# Swapping residues in an antibody against a MarR-family regulator

The target is a DNA-binding transcriptional regulator of the MarR family from Lactobacillaceae, possibly just one domain of it.

Target sequence: MTATDRILIELNSFIQTYATTAELVAKQSLDSTNISTTQGHLLMLLAKQPQTNRDLAQTMHLSKPAITKALKSLTSQGYITGQTSQIDKRQIEFQLTKAGLALAHRHLQAHTEIHQAIDQALNQFDTNQQNTIQEFLTKMNAIARKDPS

The site was mostly helical, with some loop residues, and mixed small nonpolar side chains with polar and charged ones. The binder was an antibody Fv.

Starting design: VH: DVQLQESGPSLVKPSQTLSLTCSVTGDSSSSPRWSWIRKFPGNRLEYMGYVSFWGVTTYNPSLKSRISITRDTSKNQYYLDLNSVTTEDTATYYCANEGLDYWGQGTLVTVSA VL: DIVLTQSPATLSVTPGNSVSLSCRASQSVVNFLHWYQQKSHESPRLLIKAASTRMSGIPSRFSGSGSGTDFTLSINSVETEDFGMYFCQQYMDLPYTFGGGTKLEIK

Structure prediction before any mutation:
Amino acid sequence: MTATDRILIELNSFIQTYATTAELVAKQSLDSTNISTTQGHLLMLLAKQPQTNRDLAQTMHLSKPAITKALKSLTSQGYITGQTSQIDKRQIEFQLTKAGLALAHRHLQAHTEIHQAIDQALNQFDTNQQNTIQEFLTKMNAIARKDPS
Amino acid sequence: DVQLQESGPSLVKPSQTLSLTCSVTGDSSSSPRWSWIRKFPGNRLEYMGYVSFWGVTTYNPSLKSRISITRDTSKNQYYLDLNSVTTEDTATYYCANEGLDYWGQGTLVTVSA
Amino acid sequence: DIVLTQSPATLSVTPGNSVSLSCRASQSVVNFLHWYQQKSHESPRLLIKAASTRMSGIPSRFSGSGSGTDFTLSINSVETEDFGMYFCQQYMDLPYTFGGGTKLEIK
């Protein structure tokens, strides 16, 4: 059996397990709200620091129209506020409201288990090996889609 | 549908370890989390913690290092160990799924000399 | 820990009348609040999830409302099978916490 065959077996198993456990918990963390899991991830990013719509679009690998729509929805629901960026007046810098922070924290808790599991697995590898694993995933993502301009 | 059943001793002596088993059957046996909850005399409910499918645990800080929740996915069984029990640990113990919408029938554990 | 305060502690009602049970959180739980019923010798039964979503198989006389810190469980035209304990539970932050309960009893 080739290395490709061995890796594909493990990848398929992990994808299936992820979908039925970690992804389900992440969806349930937003249960009965009118926000998507994509919007949940935006809230988690803003919990780290205020960010512009451009920074969020880059981090999320989403088009500018998609990010703008998601942020407008979060704003109208009272989870974030926006103001003109001090650095670039054409950009809107967003930050969490109290309600947004609470929801961001809840969504982050839903992701903590998979993060801890990945960390435990990675701790069995040295820094060079961890970098190689990250590079493999980056190359796979690049094959799946065109590089951003 | 999922069915949960708690089992273990009904009487434990102070300073010993309380050990319970949750056996899970049914379509939802692959729940992402399995929880333990207890109900004290006087109708006070306390969430104790959970073990995730990934084997990661989260415990109520009130129980600190006394609690251990583990799993055997091949048997669909989830285990509660509570160390160094006192009479204050007398309660009915329940296991439940992620959504806390399926609960076992509960098992009363009395801690007494 | 988020404290949930339920009131009243006991509610006496004649079957056929309507009642409201209160649950107040010490900080916002948004809508991440469950309502349970527990009858004698039974496990808790989830009635209302996420403040207002009635679970399948729960009679329409049960409804939940509220968000943030103030929540209400309403029972229209109480039936004899409804007597027992009612608990609210927040699942916004760990550790999850429960209210002290409201006993619904026949007047």
């Amino acid at each position: 059996m080739t290395a490709t065959d061995r890796i594909l077996i493990e990848l398929n198993s992990f994808i299936q397990t992820y979908a039925t456990t970690a992804e389900l918990v992440a969806k349930q963390s937003l249960d009965s709200t009118n926000i998507s899991t994509t919007q949940g991830h935006l809230l988690m990013l803003l919990a780290k620091q205020p960010q512009t719509n451009r920074d969020l679009a880059q981090t999320m690998h989403l088009s500018k129209p998609a990010i703008t729509k998601a942020l407008k929805s979060l704003t109208s629901q009272g989870y974030i506020t926006g103001q003109t960026s001090q650095i670039d007046k054409r950009q809107i810098e967003f930050q969490l409201t109290k309600a947004g922070l609470a929801l961001a924290h809840r969504h982050l808790q839903a992701h903590t288990e998979i993060h801890q599991a990945i960390d435990q697995a990675l701790n069995q590898f040295d820094t060079n090996q961890q970098n190689t694993i990250q590079e493999f995933l980056t190359k796979m993502n690049a094959i799946a889609r065109k590089d951003p301009s | 549908d999922v069915q949960l059943q708690e089992s273990g001793p009904s009487l434990v002596k102070p300073s010993q370890t309380l050990s319970l088993t949750c056996s899970v059957t049914g379509d939802s046996s692959s729940s992402p989390r399995w929880s333990w909850i207890r109900k004290f005399p006087g109708n006070r409910l306390e969430y104790m913690g959970y073990v995730s499918f990934w084997g990661v645990t989260t415990y109520n800080p009130s129980l600190k290092s006394r609690i251990s929740i583990t799993r055997d996915t091949s048997k669909n069984q989830y285990y509660l160990d509570l160390n160094s029990v006192t009479t204050e640990d007398t309660a009915t113990y329940y296991c439940a799924n992620e959504g806390l919408d399926y609960w076992g029938q509960g098992t009363l554990v009395t801690v007494s000399a | 820990d988020i404290v949930l305060t339920q009131s009243p502690a006991t509610l006496s009602v004649t079957p056929g009348n309507s009642v409201s049970l209160s649950c107040r959180a010490s900080q916002s739980v948004v809508n991440f609040l469950h309502w349970y019923q527990q009858k004698s010798h039974e496990s808790p039964r989830l009635l209302i999830k996420a403040a207002s979503t009635r679970m399948s198989g729960i009679p329409s006389r049960f409804s939940g409302s509220g968000s943030g810190t103030d929540f209400t469980l309403s029972i229209n035209s109480v039936e004899t099978e409804d007597f027992g304990m009612y608990f609210c539970q927040q699942y916004m932050d760990l550790p999850y916490t429960f209210g002290g309960g409201t006993k619904l009893e026949i007047k």

Heavy-chain residues carry the prefix H:, light-chain residues L:, and target residues none. Numbering runs sequentially along each chain rather than following an antibody scheme. All structures and binding effects here were computed, not measured at the bench. In each round, a script made swaps in the baseline, the best design up to that point.

## Round 1: H:W54Y

H:W54, in CDR-H2, lay against F14, T17, I114 and A117 and hydrogen-bonded to T21. Swapping it for tyrosine was predicted to be deleterious. The variant could not be placed reliably on the target, so the smaller ring may have fitted this starting interface less well.

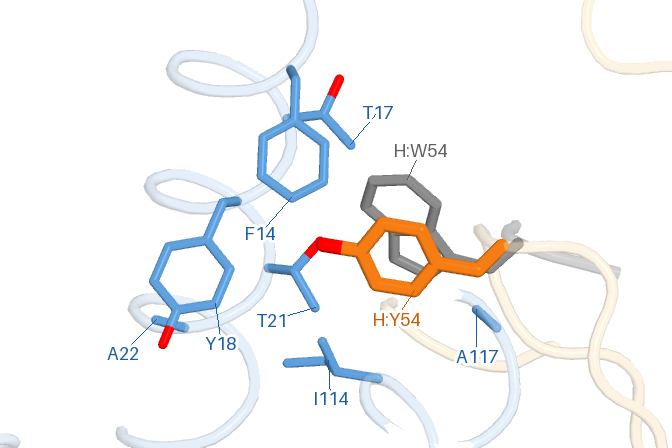
H:W54Y near F14, T17, T21, I114 and A117, with the old side chain gray, the new one orange and target residues blue. Here and below, any dashes link polar atoms that lie close in one sampled model; the text goes by what most predictions agree on, which may be fewer bonds.

## Round 2: L:Y91H

L:Y91, in CDR-L3, rested against R106 and hydrogen-bonded to it through its own backbone. Histidine was predicted to be neutral, and the baseline stayed. The packing disappeared but the backbone bond survived, suggesting that the ring contact mattered little.

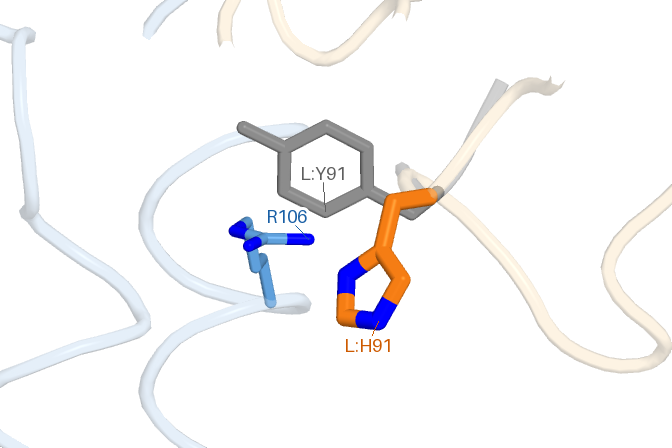
L:Y91H beside R106.

## Round 3: L:K49P

The framework residue L:K49 formed a salt bridge with D31. With proline there, computed binding went down, and no trustworthy pose emerged. Proline removes the charge and constrains the backbone, and either could have been responsible.

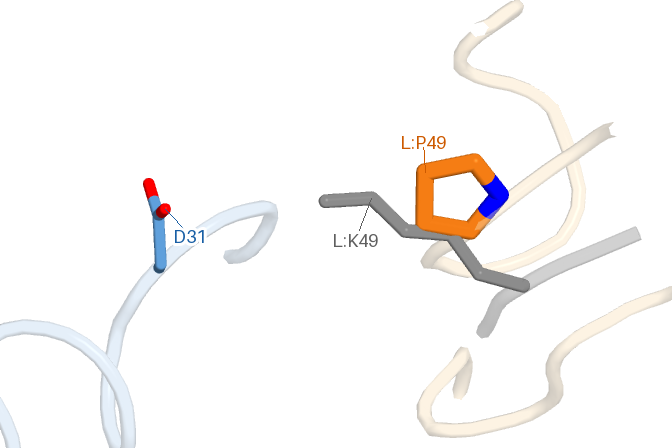
L:K49P beside D31.

## Round 4: H:S31R + L:F32L + L:M92L + L:Y96F

L:F32, in CDR-L1, touched S29, L30, L103 and R106, while L:M92, in CDR-L3, touched A102 and R106. Neither H:S31 nor L:Y96 made lasting contact. Computed binding went up sharply, and all four swaps entered the baseline.

L:L32 now sat against S32 and T33, and L:L92 against A99 and A102, with L:D93 also reaching A102. H:R31 and L:F96 made no lasting contact. H:W54 gained packing on T21 as H:P32 lost it, and H:Y50 stopped packing against E113. The leucines may have suited these small target side chains, but no single swap could be credited.

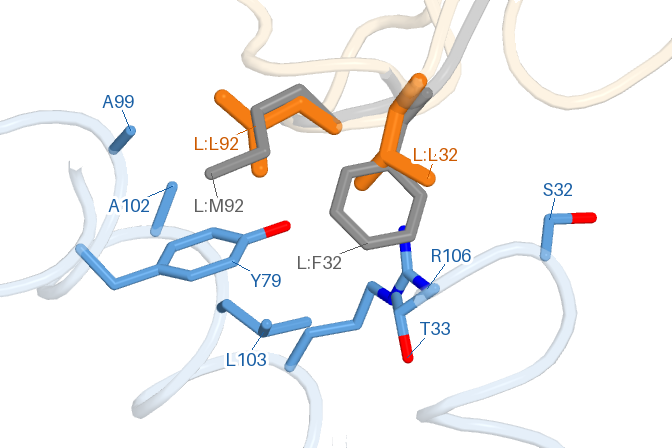
L:F32L + L:M92L near S32, T33, A99, A102 and R106, with the old binder laid onto the new pose.

## Round 5: H:P32F + H:Y50W + L:S28T + L:L92S

H:P32, in CDR-H1, lay against V25 and Q28, and L:L92 against A99 and A102. H:Y50 only grazed Q109 and E113, as L:S28 did A99. The set was predicted to be strongly deleterious.

H:F32 reached T21, L24 and Q28, while H:W50 and L:T28 held no stable contact. L:S92 traded the alanine contacts for a backbone hydrogen bond to R106, and L:D93 left A102. Losing that nonpolar packing may have outweighed the new contacts, though the swaps were not tested separately.

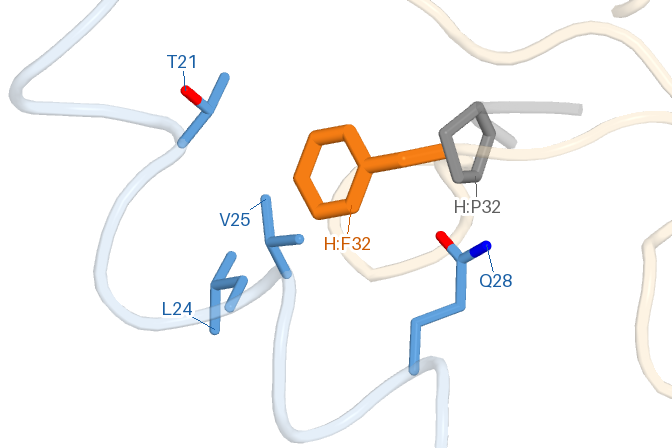
H:P32F near T21, L24, V25 and Q28.

## Round 6: H:P32N

Here H:P32, still against V25 and Q28, was changed alone. Asparagine was predicted to be beneficial and was carried forward.

H:N32 itself made no lasting contact. Instead, H:R31 and H:F53 settled onto V25, and H:W54 gained A22 while leaving T21 and A117. Removing proline's constraint may have let neighbors sit better, with the small polar replacement staying out of their way.

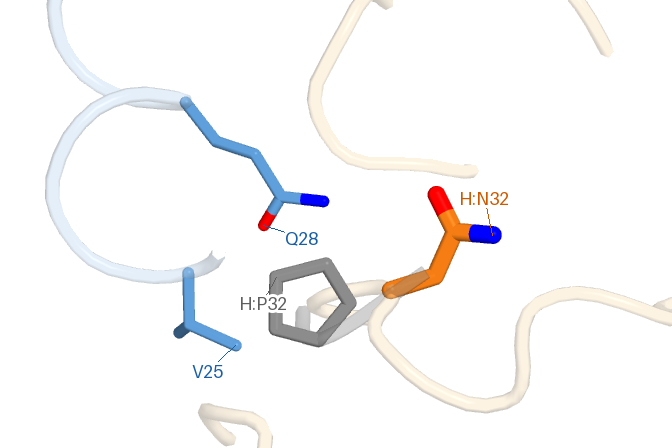
H:P32N near V25 and Q28.

## Round 7: H:W54Y

H:W54 now touched T17, A22, E113 and I114. Computed binding went down with tyrosine in its place.

H:Y54 met T21, V25, E113, I114 and A117, but H:R31 and H:F53 lost V25, and H:S52 lost its hydrogen bond to E113. The cost probably lay in disturbing these neighbors.

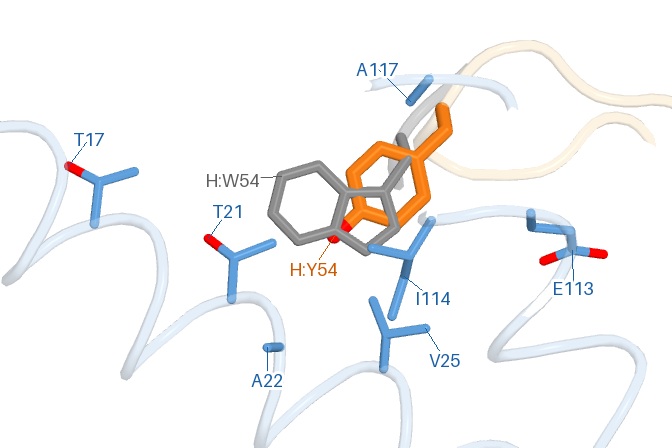
H:W54Y among T17, T21, A22, V25, E113, I114 and A117.

## Round 8: H:Y50E + H:S52N + L:V30A + L:Y91L

In CDR-H2, H:Y50 hydrogen-bonded to Q109 and E113, and H:S52 to E113. L:V30 touched Y79, and L:Y91 had its packing and backbone bond with R106. The combination was predicted to be neutral and was not kept.

H:N52 retained the E113 bond, L:A30 the Y79 contact and L:L91 the backbone bond, while H:E50 made no stable contact. H:R33 lost its salt bridge with E113 but bonded to the backbone of Q28, and H:W54 took over V25 from H:R31 and H:F53. Gains and losses may have canceled.

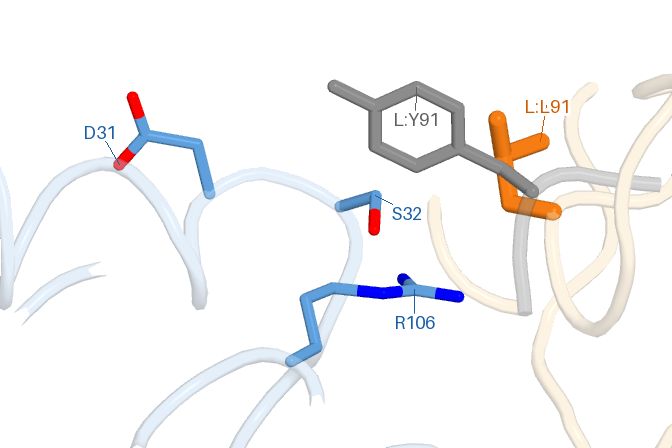
L:Y91L near D31, S32 and R106.

## Round 9: H:W54I + H:E98I + L:K49T + L:D93L

H:W54 lay against T17, A22, E113 and I114, and L:D93 against A102. H:E98, in CDR-H3, merely brushed Q28 and S29, as L:K49 did S32. Computed binding fell steeply, leaving no reliable pose. Losing the broad aromatic surface of H:W54 was one plausible cause among the four changes.

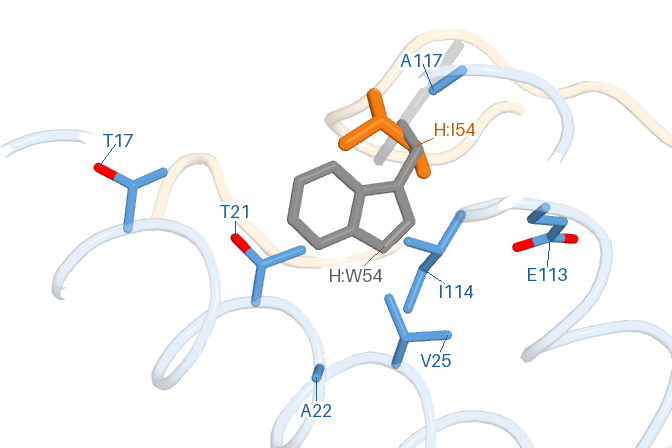
H:W54I near T17, A22, E113 and I114.

## Round 10: H:F53P + H:E98Y + L:V30D + L:D93E

H:F53 covered T17, T21 and V25, L:V30 touched Y79, and L:D93 touched A102. H:E98 skimmed Q28 and S29. Together, the swaps were predicted to be highly deleterious, and the complex could not be modelled with confidence. Proline may have distorted CDR-H2, or aspartate may have been a poor partner for the ring of Y79, but neither was isolated.

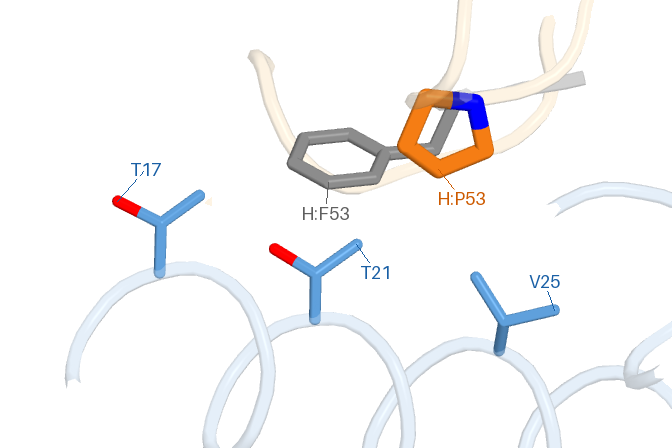
H:F53P near T17, T21 and V25.

## Round 11: L:K49H

L:K49 had only a glancing contact with S32. Histidine was predicted to be deleterious.

L:H49 packed against S32 and T33, and hydrogen bonds appeared elsewhere to Q28, S32 and Q77. However, H:Y50 and H:S52 lost their bonds to E113, and H:F53 left V25. A closer fit at the target's loop seemingly came at the heavy chain's expense.

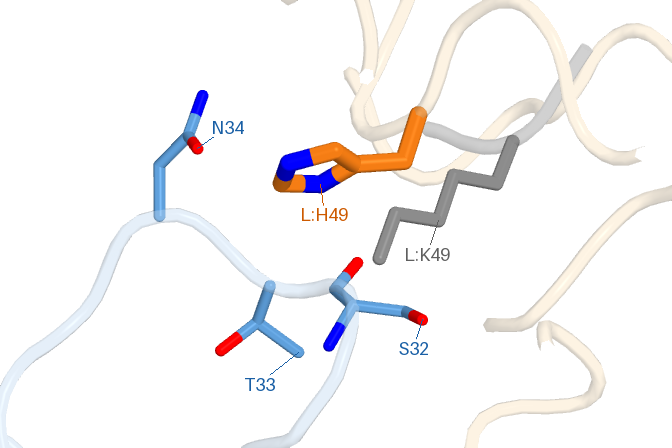
L:K49H near S32, T33 and N34.

## Round 12: L:L32Y

L:L32 rested on T33. With tyrosine, computed binding dropped sharply and no dependable pose was found. The longer, rigid side chain may not have fitted beside the loop in this baseline, although the starting design had held phenylalanine here with different contacts.

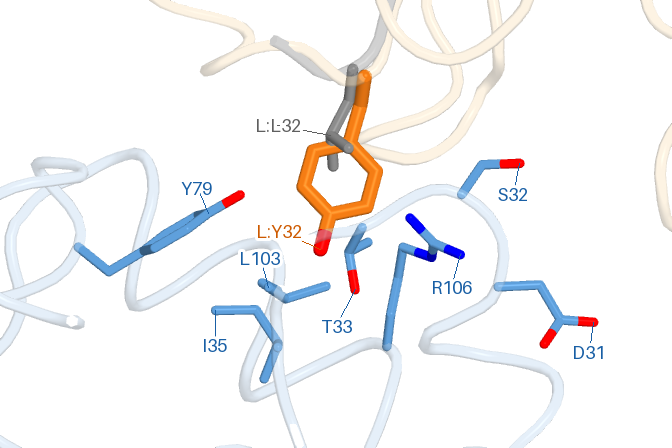
L:L32Y near S32, T33, Y79, L103 and R106, with the variant laid onto the earlier design's pose.

## Round 13: H:R31S + H:F53L + H:W54Y + L:L92M

H:R31 lay along T21 and V25, with a backbone hydrogen bond to Q28. H:F53 touched T17, T21 and V25; H:W54 touched T17, A22, E113 and I114; and L:L92 touched A99, A102 and L103. The set was predicted to be severely deleterious, with no credible pose. Shrinking three heavy-chain side chains on the same helix probably removed too much packing, though reverting L:L92 could also have contributed.

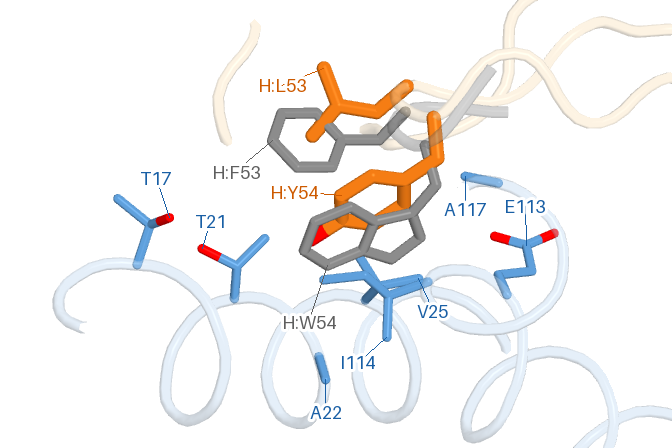
H:W54Y + H:F53L near T17, T21, A22, V25, E113 and I114.

## Round 14: H:E98Y

H:E98 made only faint contact with Q28 and S29. Computed binding went up with tyrosine, which joined the baseline.

H:Y98 itself just brushed Q28, S29 and R106. H:R33, however, now packed against V25 and hydrogen-bonded to its backbone and to Q28. Removing the negative charge may have freed that arginine to engage the target. The same swap had appeared in round 10, where its companions apparently masked any benefit.

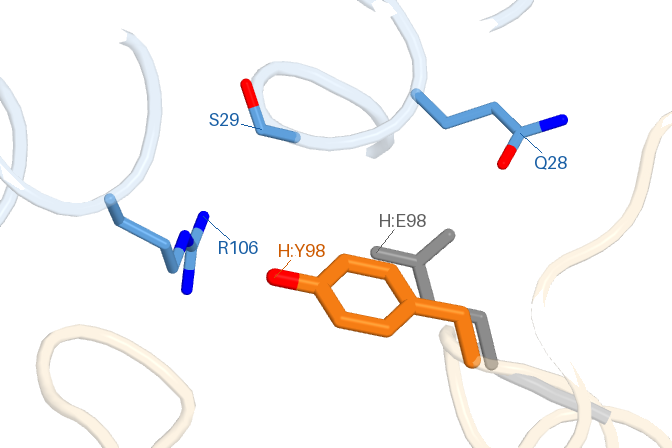
H:E98Y near Q28, S29 and R106.

## Round 15: H:W54Y

H:W54 still lay against T17, A22, E113 and I114. This time tyrosine was predicted to be neutral, and tryptophan stayed.

H:Y54 touched V25, E113 and I114, H:F53 lost T21, and L:L92 gained a backbone hydrogen bond to R106. Unlike in round 7, H:R31 and H:F53 held on to V25, suggesting that the cost of this swap depended on its surroundings.

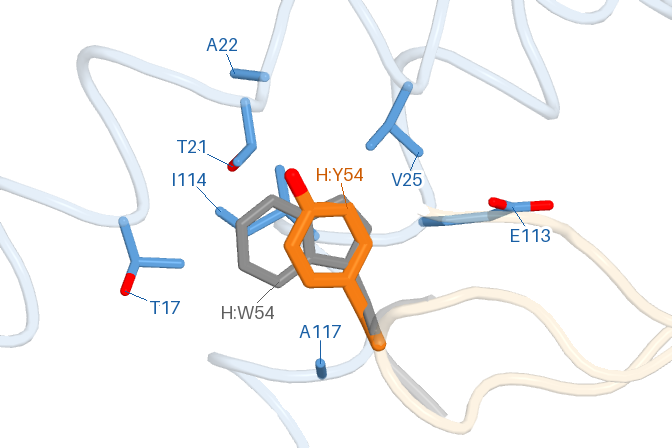
H:W54Y among T17, A22, V25, E113 and I114.

## The resulting design

The best design came from round 14 and carried H:S31R + H:P32N + H:E98Y + L:F32L + L:M92L + L:Y96F. Its predicted binding was far better than the start's, and its interface was modelled with confidence.

Final design: VH: DVQLQESGPSLVKPSQTLSLTCSVTGDSSSRNRWSWIRKFPGNRLEYMGYVSFWGVTTYNPSLKSRISITRDTSKNQYYLDLNSVTTEDTATYYCANYGLDYWGQGTLVTVSA VL: DIVLTQSPATLSVTPGNSVSLSCRASQSVVNLLHWYQQKSHESPRLLIKAASTRMSGIPSRFSGSGSGTDFTLSINSVETEDFGMYFCQQYLDLPFTFGGGTKLEIK

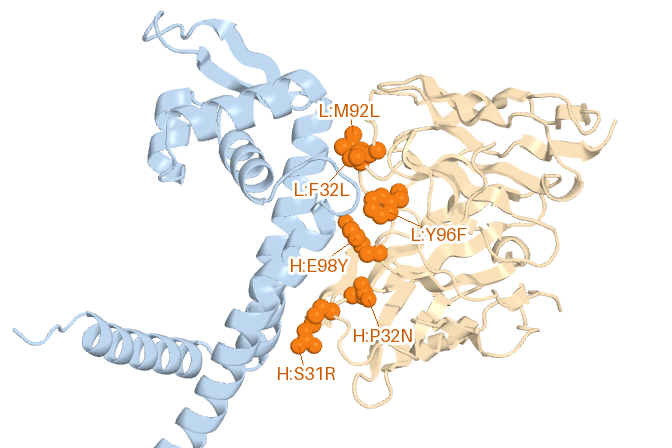
The whole final complex, with the target pale blue, the binder pale orange and side chains that differ from the start as orange spheres.

## What this target wants

The predictions favored broad side chains over T17, T21, A22, V25 and I114, supplied by H:R31, H:F53 and H:W54. Tyrosine at H:54 at best matched tryptophan. The acidic E113 was met by a salt bridge from H:R33 and a hydrogen bond from H:Y50, with H:T58 bonding to nearby Q109. Asparagine over proline at H:32 and tyrosine over glutamate at H:98 seemed to help through their neighbors.

On the light chain, the favored design set L:L32 against T33 and L:L92 against A99, A102 and L103. R106 took packing from L:L94 and L:F96, plus a backbone hydrogen bond from L:Y91 that survived both replacements tried.

The predictions argued against tyrosine at L:32, proline or histidine at L:49 and, less certainly, combinations that stripped nonpolar surface from H:53, H:54 or L:92. New contacts alone were a poor guide, especially when neighbors lost their hold on V25 and E113.